Fitting a minibinder to urease subunit gamma

This site on bacterial urease subunit gamma posed a problem of mixed chemistry. Its helices offered aromatic and aliphatic side chains that could be buried, but among them and on the neighboring loops and strands lay charged groups and backbone atoms that need water or a polar partner. A binder had to cover the first kind without stranding the second. All structures and binding effects here came from computation, not experiment.

Target sequence: MILNPIEKEKLFLFMAGELAKQRKEKGLKLNYPEAAAILSCFILEGAREGKSVATLMKEGKHVLTADDVMEGIPEMLDHIQVEATFPDGTKLVTIHDPIQ

Starting binder: DDEAEERLERLIEEAEDEFEELLEEVGEAFRRTGHGYPDRFLKLVRKWFRQFLRGFAARGDDRDGDDLEVQLTEYVSAFLEWLRDLKEFIENQ

Predicted structure:
Amino acid sequence: MILNPIEKEKLFLFMAGELAKQRKEKGLKLNYPEAAAILSCFILEGAREGKSVATLMKEGKHVLTADDVMEGIPEMLDHIQVEATFPDGTKLVTIHDPIQ
Amino acid sequence: DDEAEERLERLIEEAEDEFEELLEEVGEAFRRTGHGYPDRFLKLVRKWFRQFLRGFAARGDDRDGDDLEVQLTEYVSAFLEWLRDLKEFIENQ
């Protein structure tokens, strides 16, 4: 299967998010880009499923807890913003304080 | 103190330089796959790194300078190692 550049970029992001999820499942503390990747993938997957922006903003706060990440990351990652494709168009999604 | 502040500023500058060099290497590795330069992905990762540094600096207002220097080194190393792993993955495609 041949992917265009935009699809291949998304594949790398999805792979990064999946690897971060596996590390979380092993009980390893996630670093900053690993946390950012898993949150970004949550937004992209939810948008493709047709979840609303409001739903993603609410559910996104429950993807990672402070125990999942290295110390201080919840404060440093004070928002995550990603351009996501929904069935009705492309929208910019911002989740504030996503790690609790 | 003044010496700790200078070391921290130097570490941040070195981290930014190393990050940009490595990010460019990731982009070139992706381009060699025949699918173009990954501008959107690199922009996103750069945004993550800059947000990370801002958040780190904000924590410095409440912490000892020596502790901050050690933590900066640890967290930057983790970020850069993640980029190196991504580059290797792309190169092995």

The 93-residue binder had three helices. Its first helix and the following loop met the target around K8, E9 and F12. Its second ran past the target's L13, Y32 and P33 toward M76 and D78, and its third also reached P33, along with the loop holding M70 and E71. Each mutant carried two binder changes and was compared with the parent, the best design up to that point.

The G55N+Y75M mutant was predicted to engage the target more strongly than the starting design, and became the parent. In the second helix, G55 had only grazed the target's M76, whereas asparagine packed against it and hydrogen-bonded to its backbone and to the target's D78. In the third helix, methionine gave up tyrosine's contacts with the target's M70 and E71 and settled against I73 and M76. Either the polar amide or the flexible nonpolar chain could have supplied the gain.

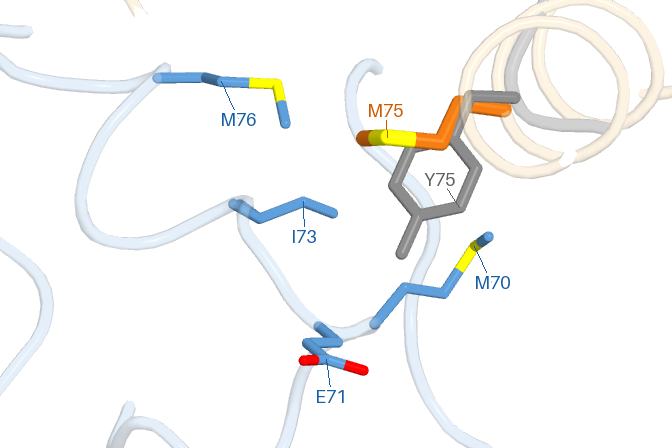
Y75M near the target's M70, E71, I73 and M76, with the old side chain gray, the new one orange and target residues blue. These views use one predicted model apiece and draw its polar contacts as dashes; a bond that most other predictions lack is treated as absent in the text.

For Q71I+F89P, the predicted effect on affinity was detrimental. Isoleucine could not keep glutamine's hydrogen bond to the backbone of the target's E71, and proline lost phenylalanine's packing on the target's M15. Proline also lacks a backbone NH and may have disturbed the end of the third helix.

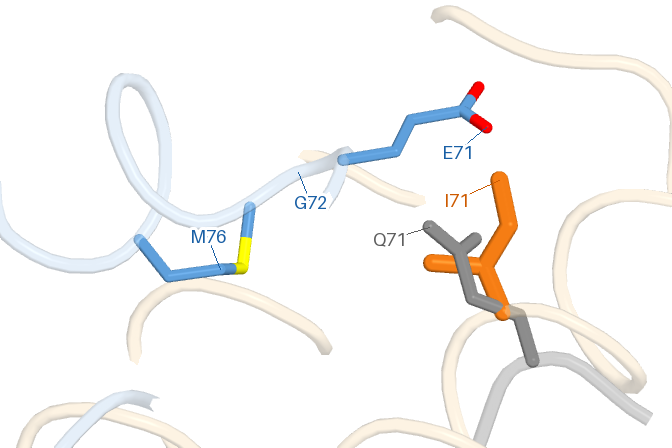
Q71I beside the target's E71, G72 and M76.

Predicted binding by R40Y+K47L resembled that of the parent, which was retained. Tyrosine packed on the target's E9 and kept the backbone hydrogen bond to it, but lost arginine's salt bridge to E83. Leucine dropped lysine's hydrogen bond to the target's Q81. These polar links from the second helix seemed dispensable, perhaps because water competes well for them.

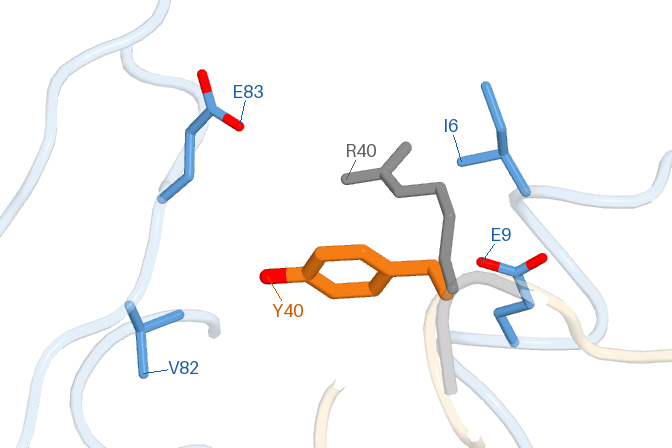
R40Y with the target's I6, E9, V82 and E83.

The R40L+F79L changes seemed to hurt predicted binding badly. L40 packed on the target's E9 but lost both the backbone hydrogen bond to it and the bridge to E83. In the third helix, F79 had covered the target's Y32 and P33, while leucine reached only P33. Since arginine had just proved replaceable, the lost ring was the likelier cause.

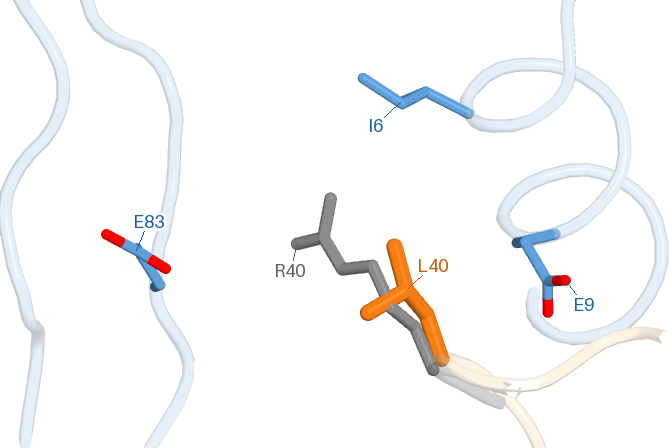
R40L near the target's I6, E9 and E83.

The D39H+W48F mutant's predicted affinity decreased sharply. Histidine kept the backbone hydrogen bond from position 39 to the target's E9. Midway along the second helix, W48 had spanned the target's L13, P33, A36 and A37, but phenylalanine touched only A36 and I80. The smaller ring probably underfilled this nonpolar patch, though the charge lost at 39 may also have mattered.

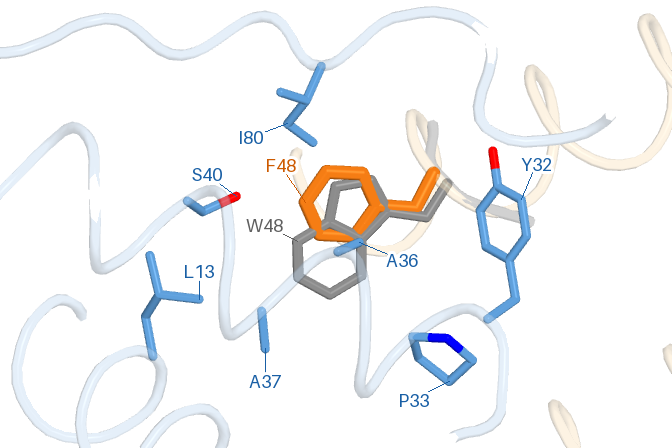
W48F among the target's L13, Y32, P33, A36, A37, S40 and I80.

The F41M+M75R mutant was predicted to engage the target less strongly than the parent. M41 preserved phenylalanine's contacts with the target's E9 and F12 and added L13. R75 hydrogen-bonded to the backbone of the target's E71 but abandoned I73 and M76, suggesting that a polar link was poor compensation for nonpolar packing here.

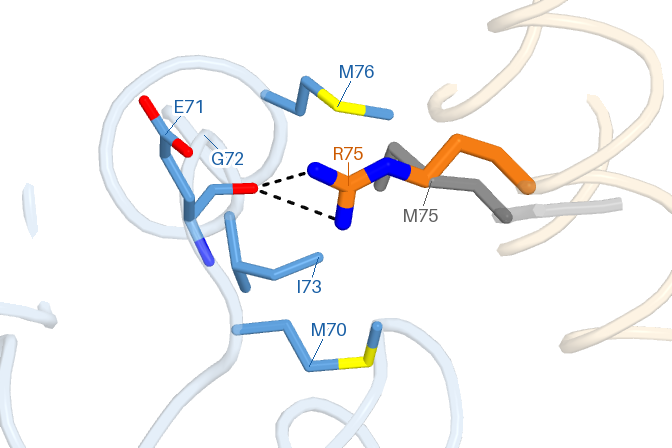
M75R beside the target's M70, E71, G72, I73 and M76.

For F52L+F79L, the computed effect on affinity was strongly detrimental. Both leucines kept their predecessors' partners, the target's Y32 and M76 for position 52 and its Y32 and P33 for position 79, so the contacts did not explain the drop. F79L had now appeared in two large losses, hinting that a flat ring fitted that surface better.

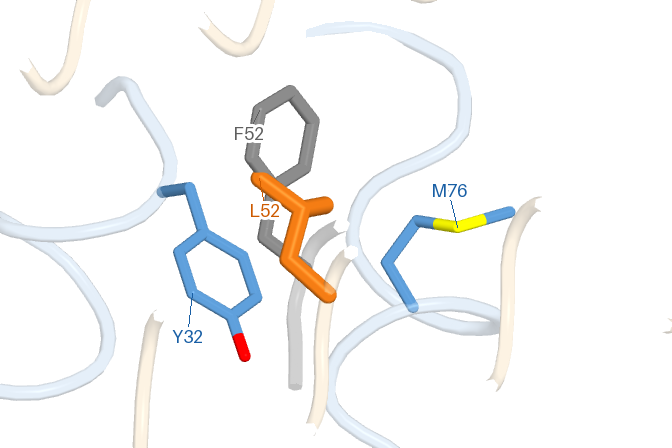
F52L against the target's Y32 and M76.

Modelled binding by A78K+W82M trailed far behind that of the parent. In the third helix, lysine kept alanine's links to the target's N31 and M70 and added packing on N31, while methionine touched P33 and E34 as tryptophan had. The partners thus revealed little, but a thin chain may have covered the target's proline less well than a broad ring, or lysine may have crowded its site.

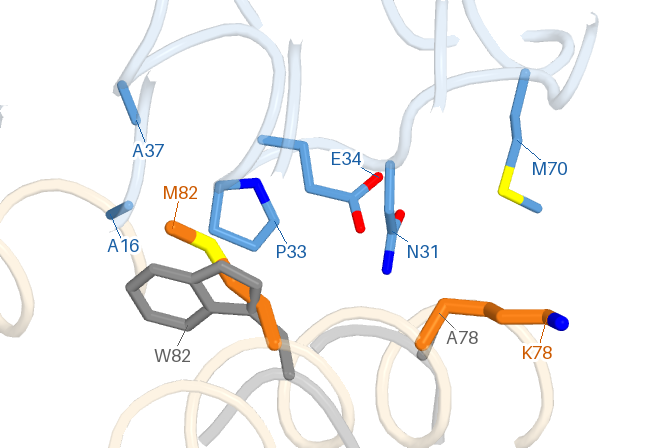
A78K and W82M near the target's A16, N31, P33, E34, A37 and M70.

The F41N+Q51I changes seemed to do nothing to predicted affinity, and the parent stayed. Asparagine still touched the target's F12 and hydrogen-bonded to the backbone of E9. Isoleucine lost glutamine's hydrogen bonds to the target's D78 and H79 backbone and made only glancing contact. Neither original side chain appeared essential, unless opposing effects cancelled.

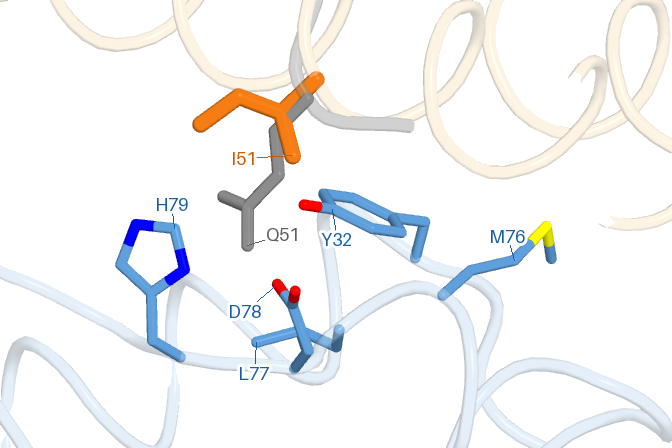
Q51I with the target's Y32, M76, L77, D78 and H79.

The G36D+W82D mutant's predicted affinity decreased steeply, and no reliable bound arrangement emerged. G36, in the binder's loop, had made no lasting contact, whereas W82 had lain on the target's P33 and E34. Aspartate at 82 would remove that cover and bring a negative charge near E34, although replacing glycine could also have strained the loop.

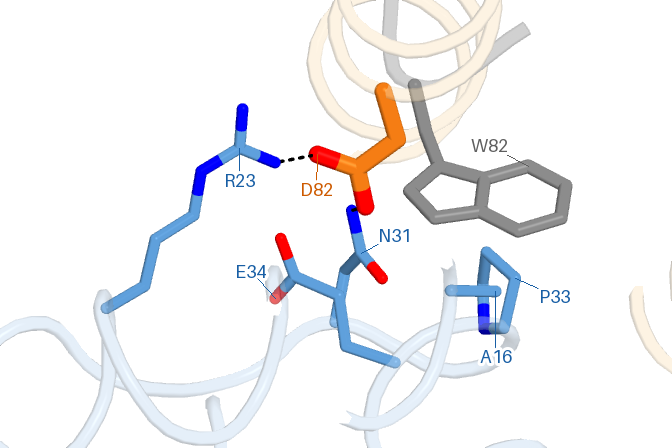
W82D near the target's A16, R23, N31, P33 and E34.

The N55S+F89L mutant was predicted to engage the target about as strongly as the parent, and was not kept. Serine retained the packing and backbone hydrogen bond to the target's M76 but lost the bond to D78, which therefore looked optional. Leucine took over phenylalanine's contact with the target's M15.

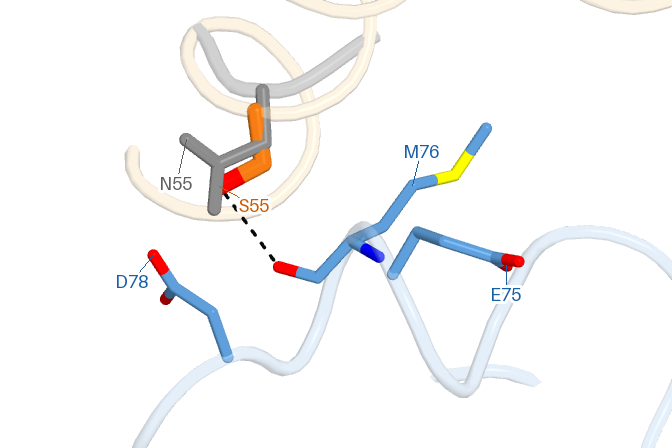
N55S beside the target's E75, M76 and D78.

For F52L+L86M, the predicted effect on affinity was beneficial, and this mutant became the parent. L52 packed on the target's Y32 and M76 as phenylalanine had, while M86 in the third helix lost leucine's faint touch on the target's F12. Elsewhere, the binder's F41 shifted from the target's E9 to L13, and its M75 reached G72. The cause of the gain was unclear, but tolerance of F52L pointed further to F79L in the earlier losses.

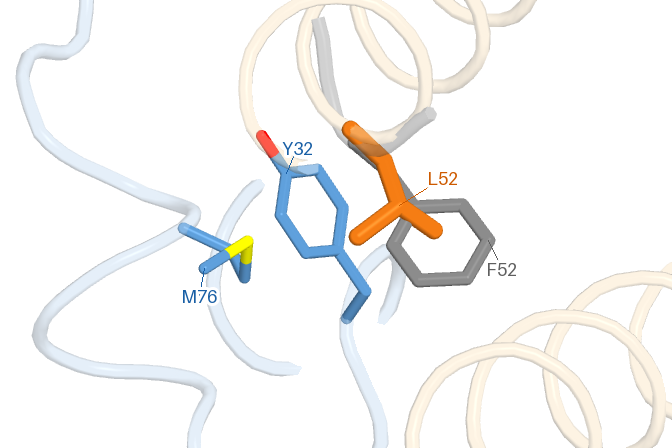
F52L with the target's Y32 and M76.

Predicted binding by F30G+Q71L surpassed that of the parent, and both changes were carried forward. Glycine removed the first helix's ring from the target's F12, but the binder's Y37 now packed there, while its P38 reached the target's K8 and its R40 reached P5. Leucine packed on the target's E71, which glutamine had only brushed in this parent. Removing bulk may have let the binder's loop settle closer, though neither change was tested alone.

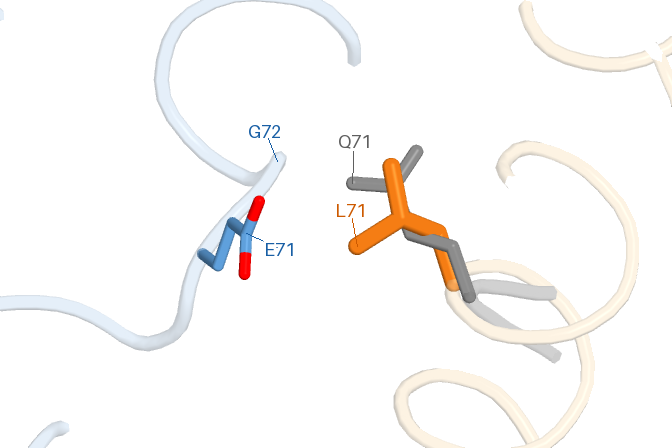
Q71L beside the target's E71 and G72.

The F41R+Q51R changes seemed to hurt predicted binding. R51 replaced glutamine's hydrogen bond to the target's D78 with a salt bridge and packed on H79. R41 kept the target's F12 but lost L13. A charge beside those nonpolar residues may have cost more than the new bridge returned.

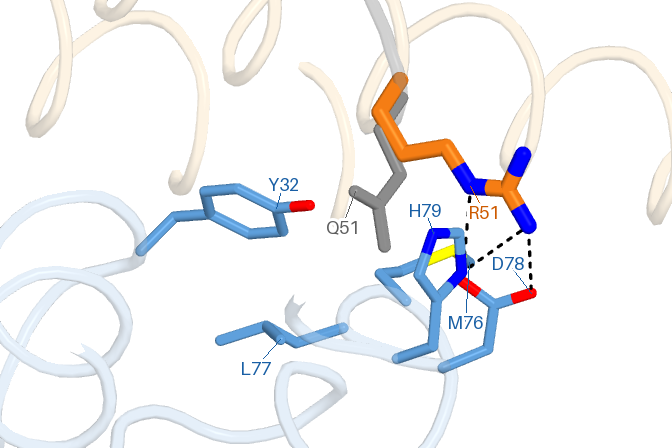
Q51R near the target's Y32, M76, L77, D78 and H79.

The W48M+N55I mutant's predicted affinity decreased drastically, and it could not be placed on the target with confidence. Methionine probably could not match tryptophan's reach across the target's L13, Y32, P33, A36 and A37. Isoleucine also lacked the polar group with which asparagine and serine could bond to the backbone of the target's M76.

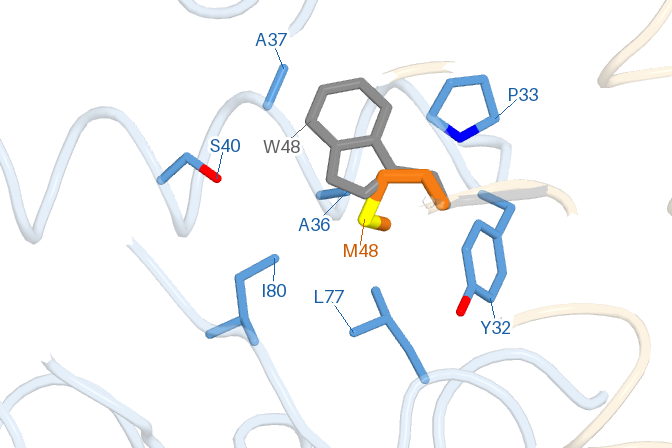
W48M, laid onto the parent's pose, among the target's Y32, P33, A36, A37, S40, L77 and I80.

The R40L+L68I mutant was predicted to engage the target as strongly as the parent, which stayed in place. Leucine kept arginine's packing on the target's P5, I6 and E9 without the salt bridge to E9, so the charge again seemed unnecessary. In the third helix, I68 only skimmed the target's M76, as leucine had.

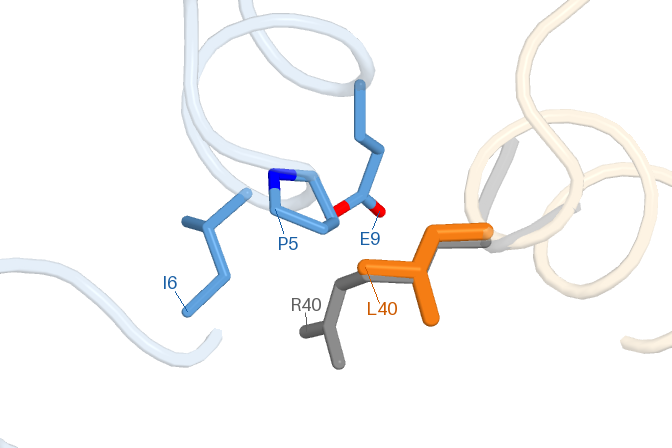
R40L against the target's P5, I6 and E9.

For F41H+L52F, the predicted effect on affinity was severely detrimental. Histidine left the target's L13 and hydrogen-bonded to the backbone of K8 and E9, while the binder's P38 and R40 lost packing nearby. F52 touched the target's Y32 and M76, as leucine had. Histidine may have unsettled that end of the interface, but the loss could also have come from undoing F52L.

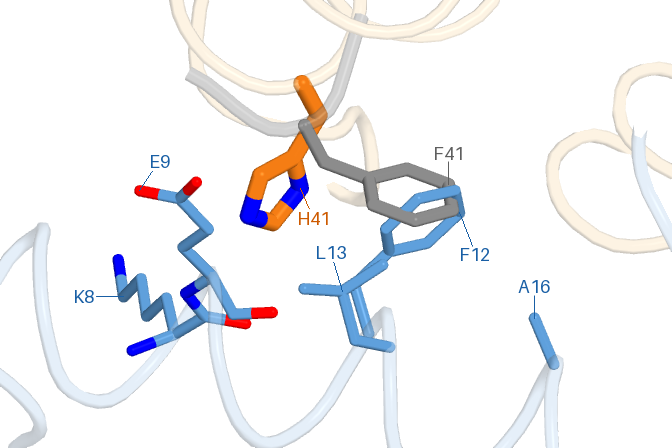
F41H near the target's K8, E9, F12, L13 and A16.

Computed binding by F41Y+K47R resembled that of the parent, and neither change was adopted. Tyrosine preserved the ring's packing on the target's F12 and L13. Arginine hydrogen-bonded to the backbone of the target's Q81, which lysine had scarcely reached, without evident benefit.

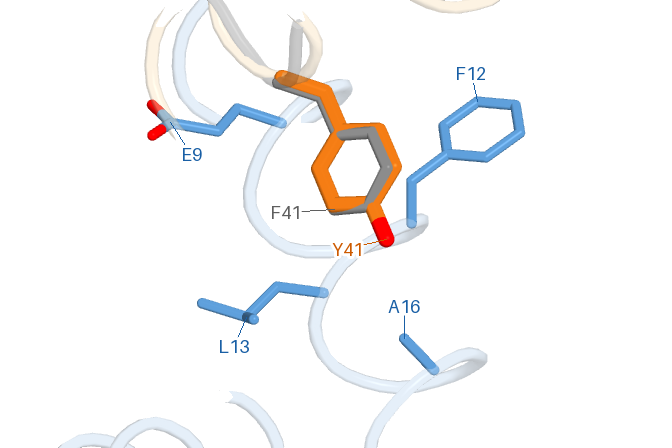
F41Y with the target's E9, F12, L13 and A16.

The L44H+L52Y changes seemed to hurt predicted binding greatly, leaving no dependable model of the complex. L44 had packed on the target's L13, and L52 on its Y32 and M76. Both replacements brought bulkier rings with polar groups into nonpolar contacts, and either could have been responsible.

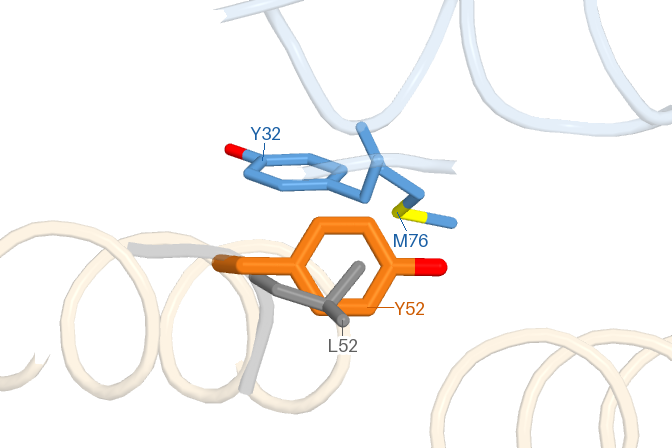
L52Y, laid onto the parent's pose, beside the target's Y32 and M76.

The best design therefore combined G55N+Y75M, F52L+L86M and F30G+Q71L. It was predicted to bind far better than the start, with a confidently modelled interface.

Final binder: DDEAEERLERLIEEAEDEFEELLEEVGEAGRRTGHGYPDRFLKLVRKWFRQLLRNFAARGDDRDGDDLEVLLTEMVSAFLEWLRDMKEFIENQ

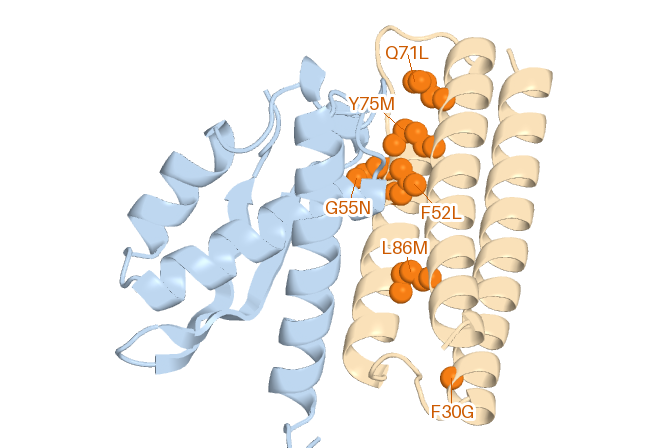
The final complex, with the target pale blue, the binder pale orange and side chains that differ from the start as orange spheres.

The predictions favored broad aromatic side chains around the target's P33: binder W48 spanning the patch from L13 to A37, F79 covering Y32 and P33, and W82 lying over P33 and E34. Around the target's M76, they favored nonpolar L52 and M75 with a small hydrogen-bonding residue, asparagine or serine, at 55. Near the target's F12 and L13, they favored keeping binder L44 and accepted phenylalanine or tyrosine at 41, with asparagine tolerated in an earlier parent. Glycine at 30 and leucine at 71 were favored as a pair, while polar side chains at 40, 47 and 51 appeared replaceable.

Because changes came in pairs, these assignments remained inferences. The predictions argued most consistently against shrinking the binder's rings at 48, 79 and 82, and also against arginine at 41 or 75, polar rings at 44 or 52, and proline at 89. On this target, they did not favor giving up nonpolar packing for an extra hydrogen bond or salt bridge.